# Side-chain preferences of a minibinder against vraC

The binder covers a surface of Mammaliicoccus protein vraC where an exposed β-strand runs beside a largely hydrophobic helical patch. In this 78-residue minibinder, the third strand pairs with the target strand, the first helix lies against it, and the first two strands reach over the helical patch. All structures and outcomes described here are computed, not measured.

Target sequence: MQHYLEDGIEIIDVIFNKEDVEAYKKILPIKKNNCAVPVLYLASLWPEFSIFERFLEKEIYLKETSVEQYKAIDVDTIYKAELKNEKIKKVKSFTIYEFSLTITSGDNIYTRLKQTFVGK

Starting binder sequence: GRLKFVPLAAKDENGERVAVGIVVPANLTADQEELLYAILREAIFIIRVYDENGELVKEHKIRFTDAEIDEIARKANQ

Predicted starting complex, target first:
Amino acid sequence: MQHYLEDGIEIIDVIFNKEDVEAYKKILPIKKNNCAVPVLYLASLWPEFSIFERFLEKEIYLKETSVEQYKAIDVDTIYKAELKNEKIKKVKSFTIYEFSLTITSGDNIYTRLKQTFVGK
Amino acid sequence: GRLKFVPLAAKDENGERVAVGIVVPANLTADQEELLYAILREAIFIIRVYDENGELVKEHKIRFTDAEIDEIARKANQ
């Protein structure tokens, strides 16, 4: 796994395991199947990023999620996942963190997931 | 605290069921759970699916119900 971290950006190589994805899909059984990874399953990558080690002593809670899918992501296929810390904003006694997670292969962007977290 | 990926089925504002996954701290204390509820009641999740031409083909807006937040908290503590 290649790891690159600079200025709030972390890039890792990822493969979405077919069995794990199929287990996730069972929470909302859909009769029509394909090898595509559901876009909200991408949140499972968050623990894989070392940037979260900096926040482990803080309580971090998800506030908002949005996702844009341009191309379907296939299981058992290698992609690059880029996590970027877009924004840090202090609001009274807590901090708001905005991250974007972008899945790519070559020059193609497949999916972008934006998540906003609140930490004390 | 370790982070945990919590999958659940939620309903969007149009009543359509959507599979979502969120990341929360594992093994919530009472204070952490109270904060989770406060945050998730204000959260809005937007899912936008674009085709290969960049055109929007689907959008879901999800506001978690108390029952869905209860499920998230319960699974975080499993």
């Amino acid at each position: 796994m290649q790891h690159y971290l600079e200025d709030g950006i972390e890039i890792i190589d990822v493969i979405f395991n077919k069995e794990d994805v199929e287990a996730y899909k069972k929470i909302l059984p859909i009769k029509k199947n394909n090898c595509a990874v559901p876009v909200l399953y991408l949140a499972s990558l968050w623990p894989e990023f070392s940037i979260f080690e900096r926040f482990l002593e803080k309580e971090i809670y998800l506030k908002e999620t949005s996702v844009e899918q341009y191309k379907a992501i296939d299981v058992d296929t290698i992609y690059k996942a880029e996590l970027k810390n877009e924004k840090i904003k202090k609001v009274k006694s807590f901090t708001i963190y905005e991250f974007s997670l972008t899945i790519t292969s070559g020059d193609n962007i497949y999916t972008r997931l934006k998540q906003t977290f609140v930490g004390k | 605290g370790r982070l945990k990926f919590v999958p659940l089925a939620a309903k969007d504002e149009n009543g359509e069921r959507v599979a979502v996954g969120i990341v929360v701290p594992a093994n919530l204390t009472a204070d952490q759970e109270e904060l989770l509820y406060a945050i998730l009641r204000e959260a809005i999740f937007i899912i936008r699916v674009y085709d290969e031409n960049g055109e929007l083909v689907k959008e879901h807006k999800i506001r978690f119900t108390d029952a869905e937040i209860d499920e998230i908290a319960r699974k975080a503590n499993q």

Each variant carries one binder mutation and is compared with the baseline, the best design up to that point.

## 1. I39L

With I39L, predicted binding is essentially unaffected. In the binder's first helix, I39 rests against target Y61, K63 and V118, whereas leucine reaches only Y61. The narrower contact has no evident cost or benefit, and the baseline keeps isoleucine.

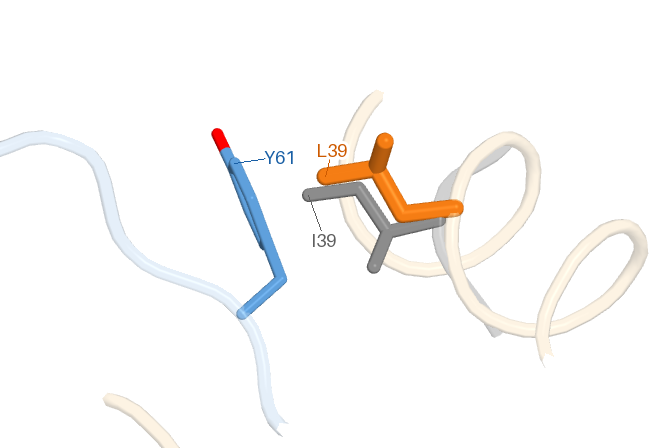
I39L beside target Y61, with the old binder laid onto the new pose, the old side chain in gray, the new one in orange and target residues in blue. Dashes in these pictures mark polar contacts in a single prediction; some don't hold up in repeat predictions, and the text doesn't count them.

## 2. L28V

Introducing L28V leaves the modelled grip on the target about the same. This binder loop position makes no stable target contact with either side chain, which may explain its tolerance, although binder A43 loses contact with target K63. The mutation is not retained.

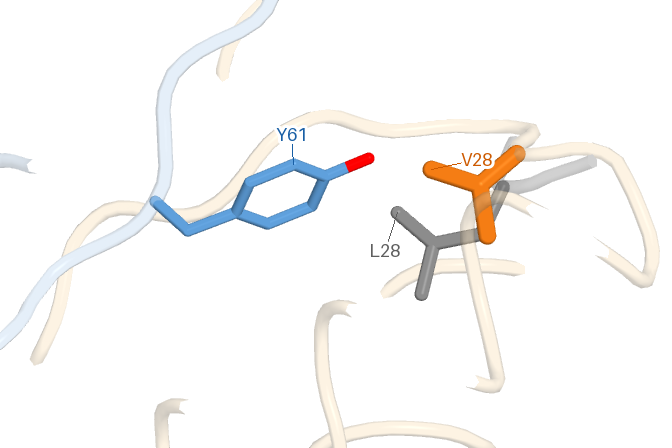
L28V in the binder, shown with target Y61.

## 3. I46S

The predicted verdict on I46S is steady binding. In the binder's third strand, I46 forms backbone hydrogen bonds with target T65 and V67. Serine keeps the T65 bond and contacts target E64. Binder R48 gains a salt bridge to E64 and binder Y50 a backbone bond to V67, possibly offsetting packing lost at binder A19 and V20. The baseline is unchanged.

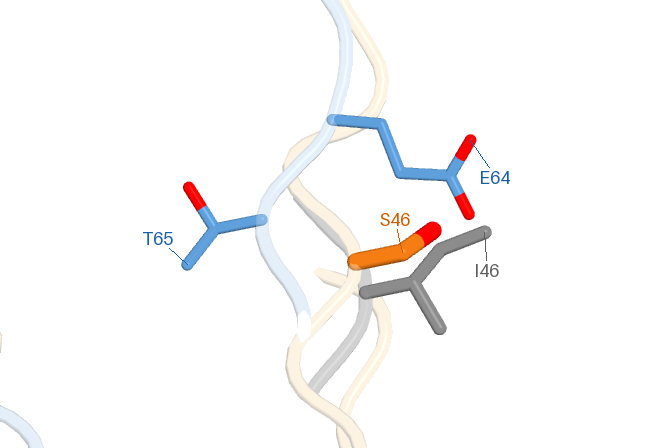
I46S with target E64 and T65, the old binder laid onto the new pose.

## 4. V18M

The V18M mutant looks like a wash in the predictions. V18, in the binder's second strand, grazes target L28 and L40, while methionine grazes only L28. The longer, more flexible chain appears to find no extra packing, and valine stays.

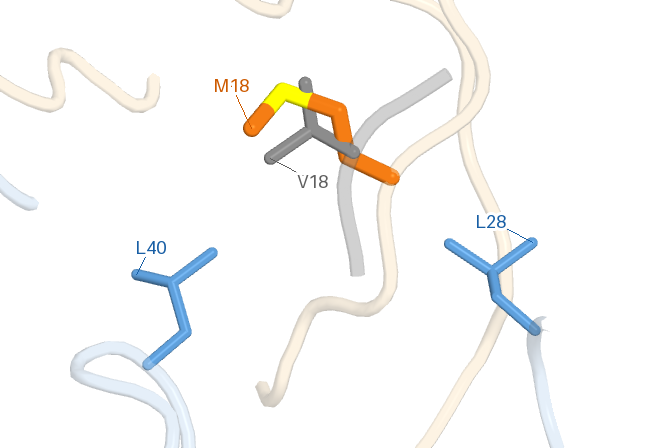
V18M near target L28 and L40.

## 5. F45I

Against the target, F45I is predicted to be a far better binder than the baseline. In the binder's third strand, phenylalanine contacts target L62 and T65; isoleucine keeps T65 and exchanges L62 for L40. Binder I47 also gains target V39, while binder R17 loses target L28. A smaller, β-branched side chain favors strand geometry and may seat this strand better against the helical patch. F45I is carried forward.

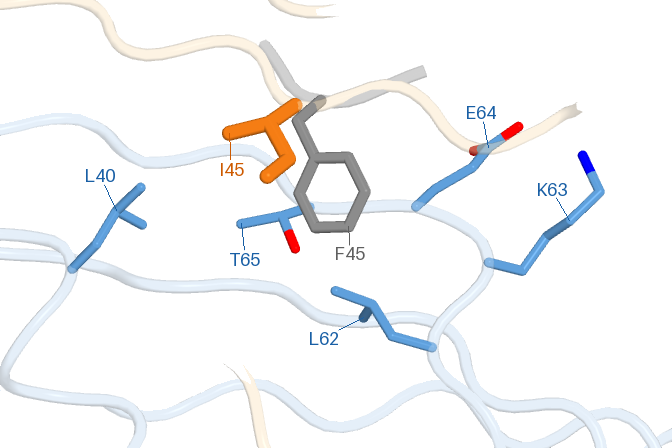
F45I among target L40, L62, K63, E64 and T65.

## 6. P25M

With P25M, predicted binding suffers greatly. P25, in the binder's second strand, sits against target I60 and Y61. The variant yields no reliable bound arrangement, so its contacts cannot be read. Proline's compact ring may both fit the tyrosine and constrain the local backbone, and it is kept.

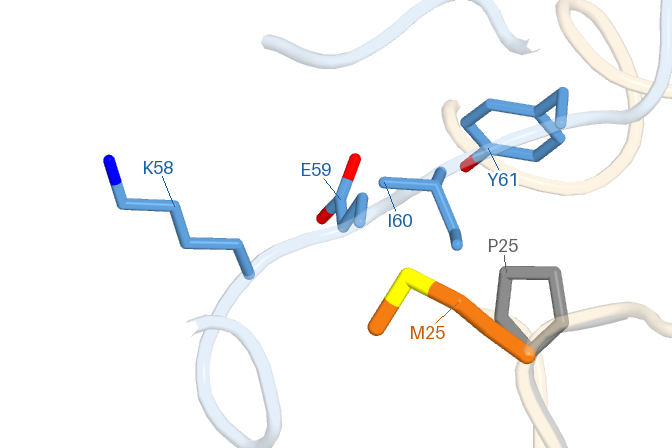
P25M laid onto the earlier design's pose, with target K58, E59, I60 and Y61.

## 7. F5D

Placing F5D on the baseline sharply loosens its modelled grip. F5 extends from the binder's first strand to target Y24, Y41, A43 and S44. With aspartate, the binder cannot be placed with confidence. Burying a short, charged group in place of an aromatic ring is probably costly here, and the mutation is dropped.

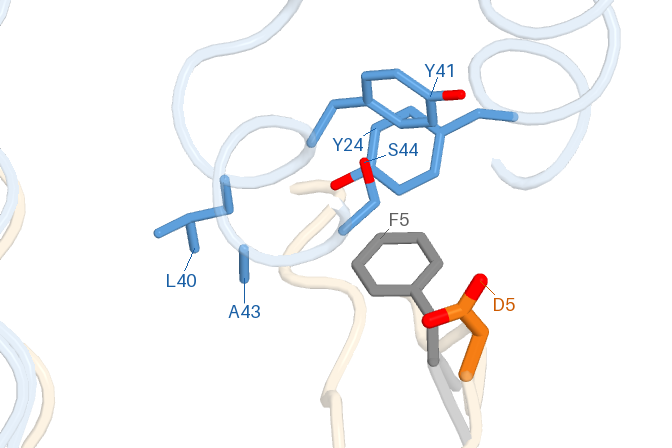
F5D laid onto the earlier design's pose, with target Y24, L40, Y41, A43 and S44.

## 8. V18I

For V18I, the computed verdict is improved binding. In this baseline, binder V18 only brushes target L28, whereas isoleucine brushes both L28 and L40. Unlike the methionine tried on the earlier baseline, isoleucine adds bulk while keeping β-branching, which may suit this strand position. Such light contacts explain the gain only in part. V18I joins F45I in the baseline.

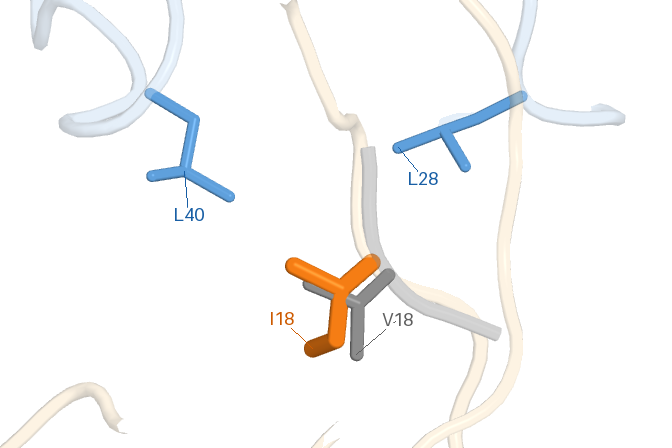
V18I near target L28 and L40.

## 9. P25M

On the updated baseline, P25M looks like a large step backward in predicted binding. Binder P25 again lies against target I60 and Y61, and methionine again leaves the complex without a dependable pose. V18I evidently does not compensate, so proline remains.

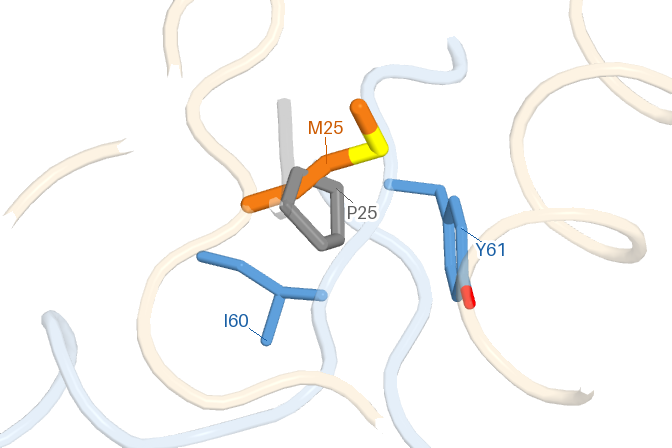
P25M laid onto the earlier design's pose, with target I60 and Y61.

## 10. E42D

The E42D variant is expected to bind the target far less well than the baseline. E42, in the binder's first helix, makes a backbone hydrogen bond to target K63, which aspartate scarcely reaches. Binder L35, I44 and I47 lose contacts, while V23 and I46 gain some. Because the charge is conserved, aspartate's shorter reach or lower helix propensity may be responsible. Glutamate is kept.

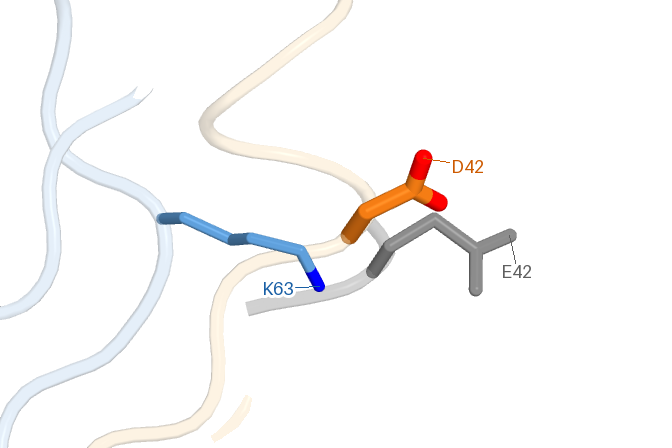
E42D beside target K63.

## 11. L36F

With L36F, modelled binding deteriorates markedly. L36, in the binder's first helix, presses against target Y61, but phenylalanine holds no consistent target contact. Contacts also shift at binder R2, L3 and R17, suggesting that the larger ring disturbs how the binder sits. The baseline keeps leucine.

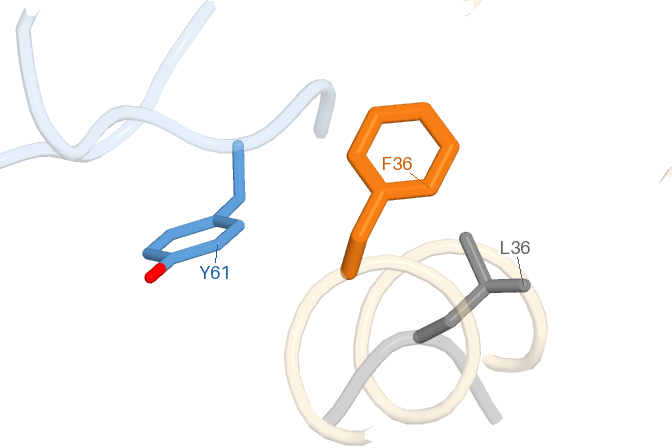
L36F beside target Y61.

## 12. R2F

Adding R2F greatly weakens the predicted hold on the target. R2, in the binder's first strand, forms salt bridges with target E53 and E57 and lies along L56. Phenylalanine preserves the L56 contact but cannot pair with the acidic residues, which probably accounts for much of the loss. Arginine stays.

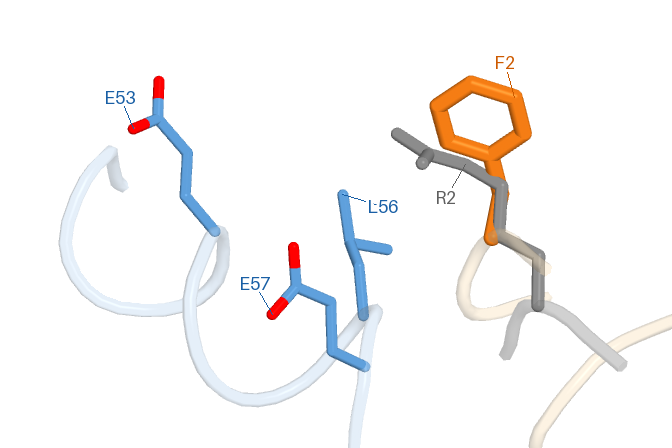
R2F with target E53, L56 and E57.

## 13. E42R

The computed verdict on E42R is much worse binding. The backbone hydrogen bond from this binder helix position to target K63 disappears, and arginine finds no lasting partner. Binder R2, I39 and I44 also lose contacts. Repulsion from the lysine may contribute, although E42D suggests that negative charge alone is insufficient. The mutation is not retained.

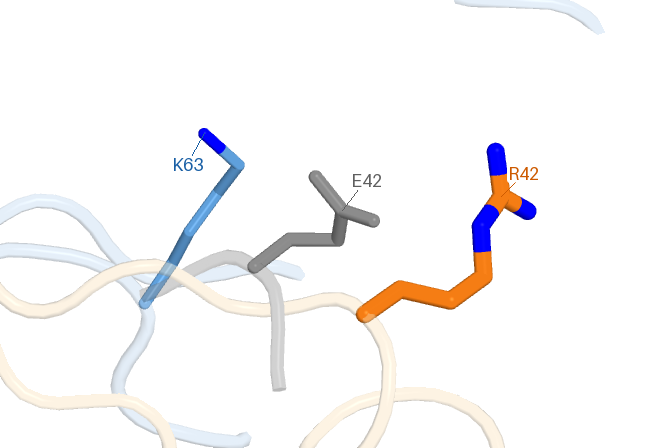
E42R beside target K63.

## 14. I44H

The I44H mutant looks like a major setback in the predictions. In the binder's third strand, I44 pairs through its backbone with target K63 and T65 and leans on E64. Histidine keeps the hydrogen bonds but loses the E64 contact. Backbone pairing alone therefore seems not to be enough, and isoleucine remains.

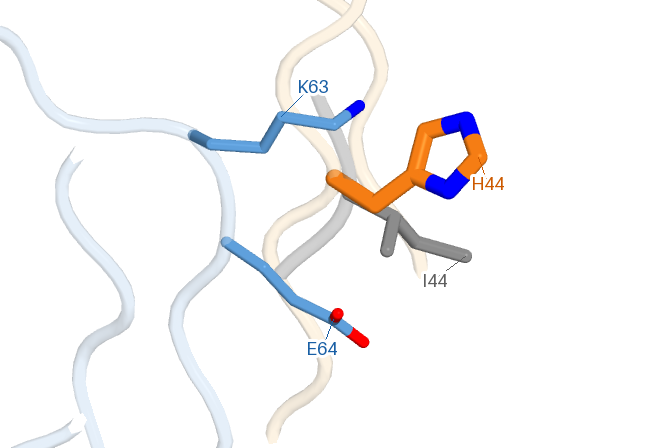
I44H with target K63 and E64.

## 15. I44K

Toward the target, I44K is predicted to be a far poorer binder than the baseline. Lysine preserves both the backbone bonds and the contact with target E64, yet binder R2, V23 and E42 lose interactions with target L56, W46 and K63, respectively. Loss of E64 packing thus cannot explain both substitutions at this position. A shared cause may be the removal of a hydrophobic, β-branched residue that steadies the strand. The baseline is unchanged.

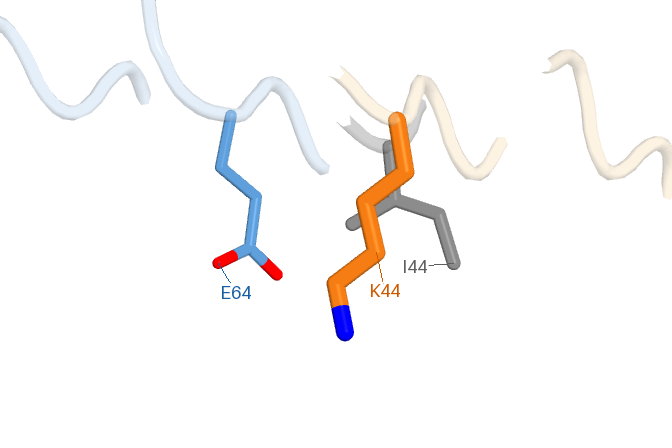
I44K beside target E64.

## 16. F5M

With F5M, predicted binding falls steeply. Methionine at this first-strand position still meets target Y24, Y41 and S44, but not A43. Binder V23 picks up target A43 and binder Q32 bonds to target Y61, while binder E42 loses its bond to K63. Together with F5D, this suggests that the site favors the size and flat shape of phenylalanine over hydrophobicity alone. F5 is kept.

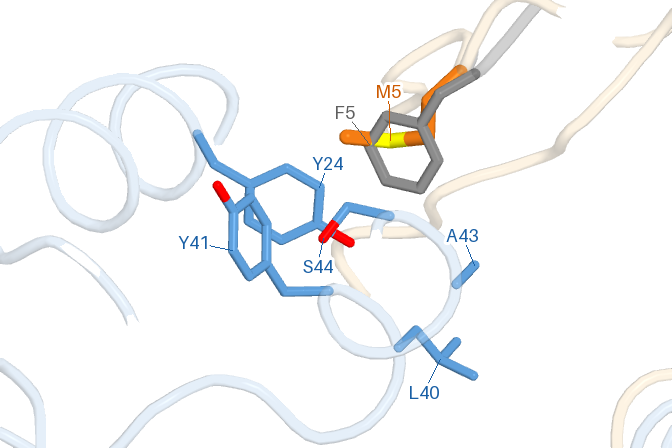
F5M among target Y24, L40, Y41, A43 and S44.

## 17. L8E

Building L8E into the baseline severely loosens its computed grip. L8, in the binder's first strand, only skims target I27, yet the variant has no trustworthy pose. So slight a contact does not explain the result; the charge may instead disrupt the binder's own packing. Leucine stays.

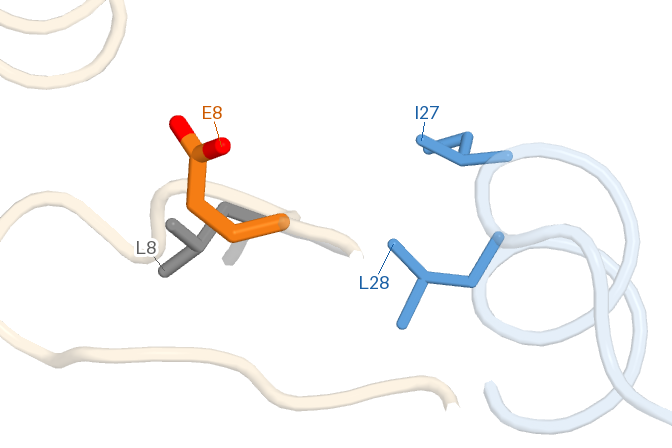
L8E near target I27 and L28.

## 18. V23W

For V23W, the predicted verdict is greatly improved binding. V23, in the binder's second strand, contacts target W46 and F117. Tryptophan gives up F117, spreads over target S44, W46 and P47, and forms a hydrogen bond to the backbone of target A43. The indole's broad face and NH donor plausibly suit this helical surface, outweighing the lost contact between binder I44 and target E64. V23W is carried forward.

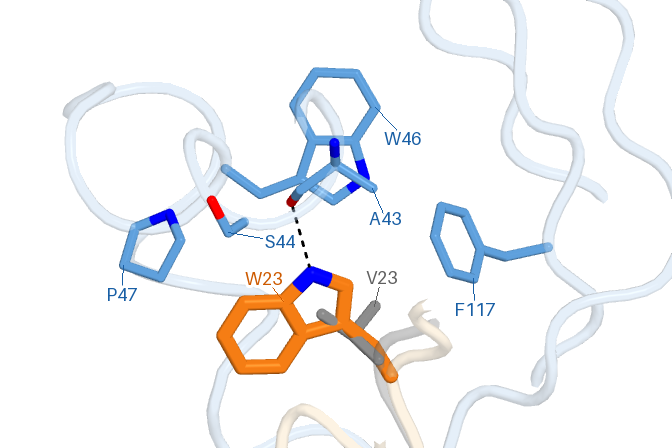
V23W among target A43, S44, W46, P47 and F117.

## 19. I47L

The I47L mutant looks like a step backward in modelled binding. I47, in the binder's third strand, nestles against target V39, L40 and V67. Leucine loses L40, and contacts gained by binder L35 with target F94 and binder I44 with target E64 apparently do not compensate. Since the side chains are isomers, the position of the branch probably matters. Isoleucine is retained.

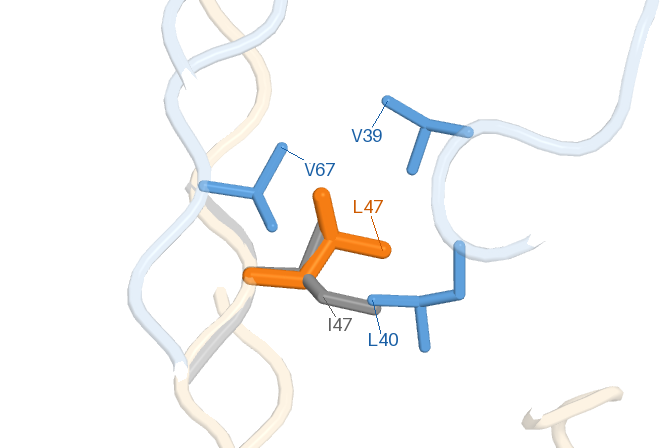
I47L with target V39, L40 and V67.

## The resulting design

The best design overall combines V18I, V23W and F45I, and is predicted to bind far better than the starting design, with a confidently modelled interface.

Final binder sequence: GRLKFVPLAAKDENGERIAVGIWVPANLTADQEELLYAILREAIIIIRVYDENGELVKEHKIRFTDAEIDEIARKANQ

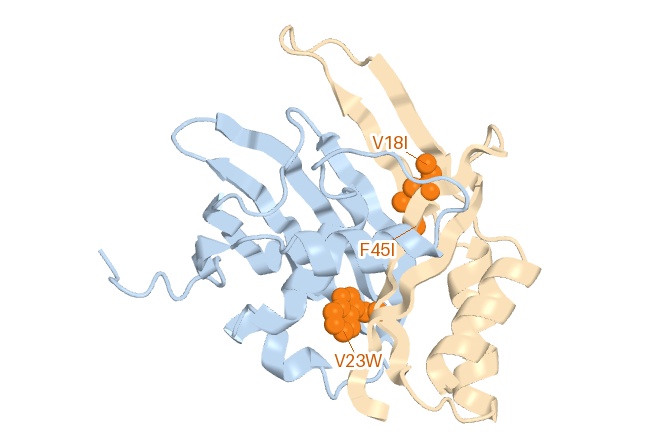
The whole final complex, with the target in pale blue, the binder in pale orange and the side chains that differ from the start as orange spheres.

## What vraC wants from a binder

The predictions favor a binder strand, at positions 44 to 50, whose backbone pairs with target K63, T65, V67 and Q69. Isoleucine is preferred at binder positions 44, 45 and 47, the latter two reaching target L40, while position 46 tolerates serine. Over the helical patch, they favor phenylalanine at binder position 5, tryptophan at 23 and isoleucine at the lightly contacting position 18. Binder P25 and L36 supply compact hydrophobic contacts with target Y61, binder R2 complements the acidic surface at target E57, and binder E42 is preferred beside target K63.

The predictions disfavor acidic residues at binder positions 5 and 8, methionine at 5 or 25, phenylalanine at 2, 36 or 45, histidine or lysine at 44, and arginine at 42. Even the conservative changes E42D and I47L lower predicted binding, so side-chain length and branching deserve as much attention as charge and hydrophobicity.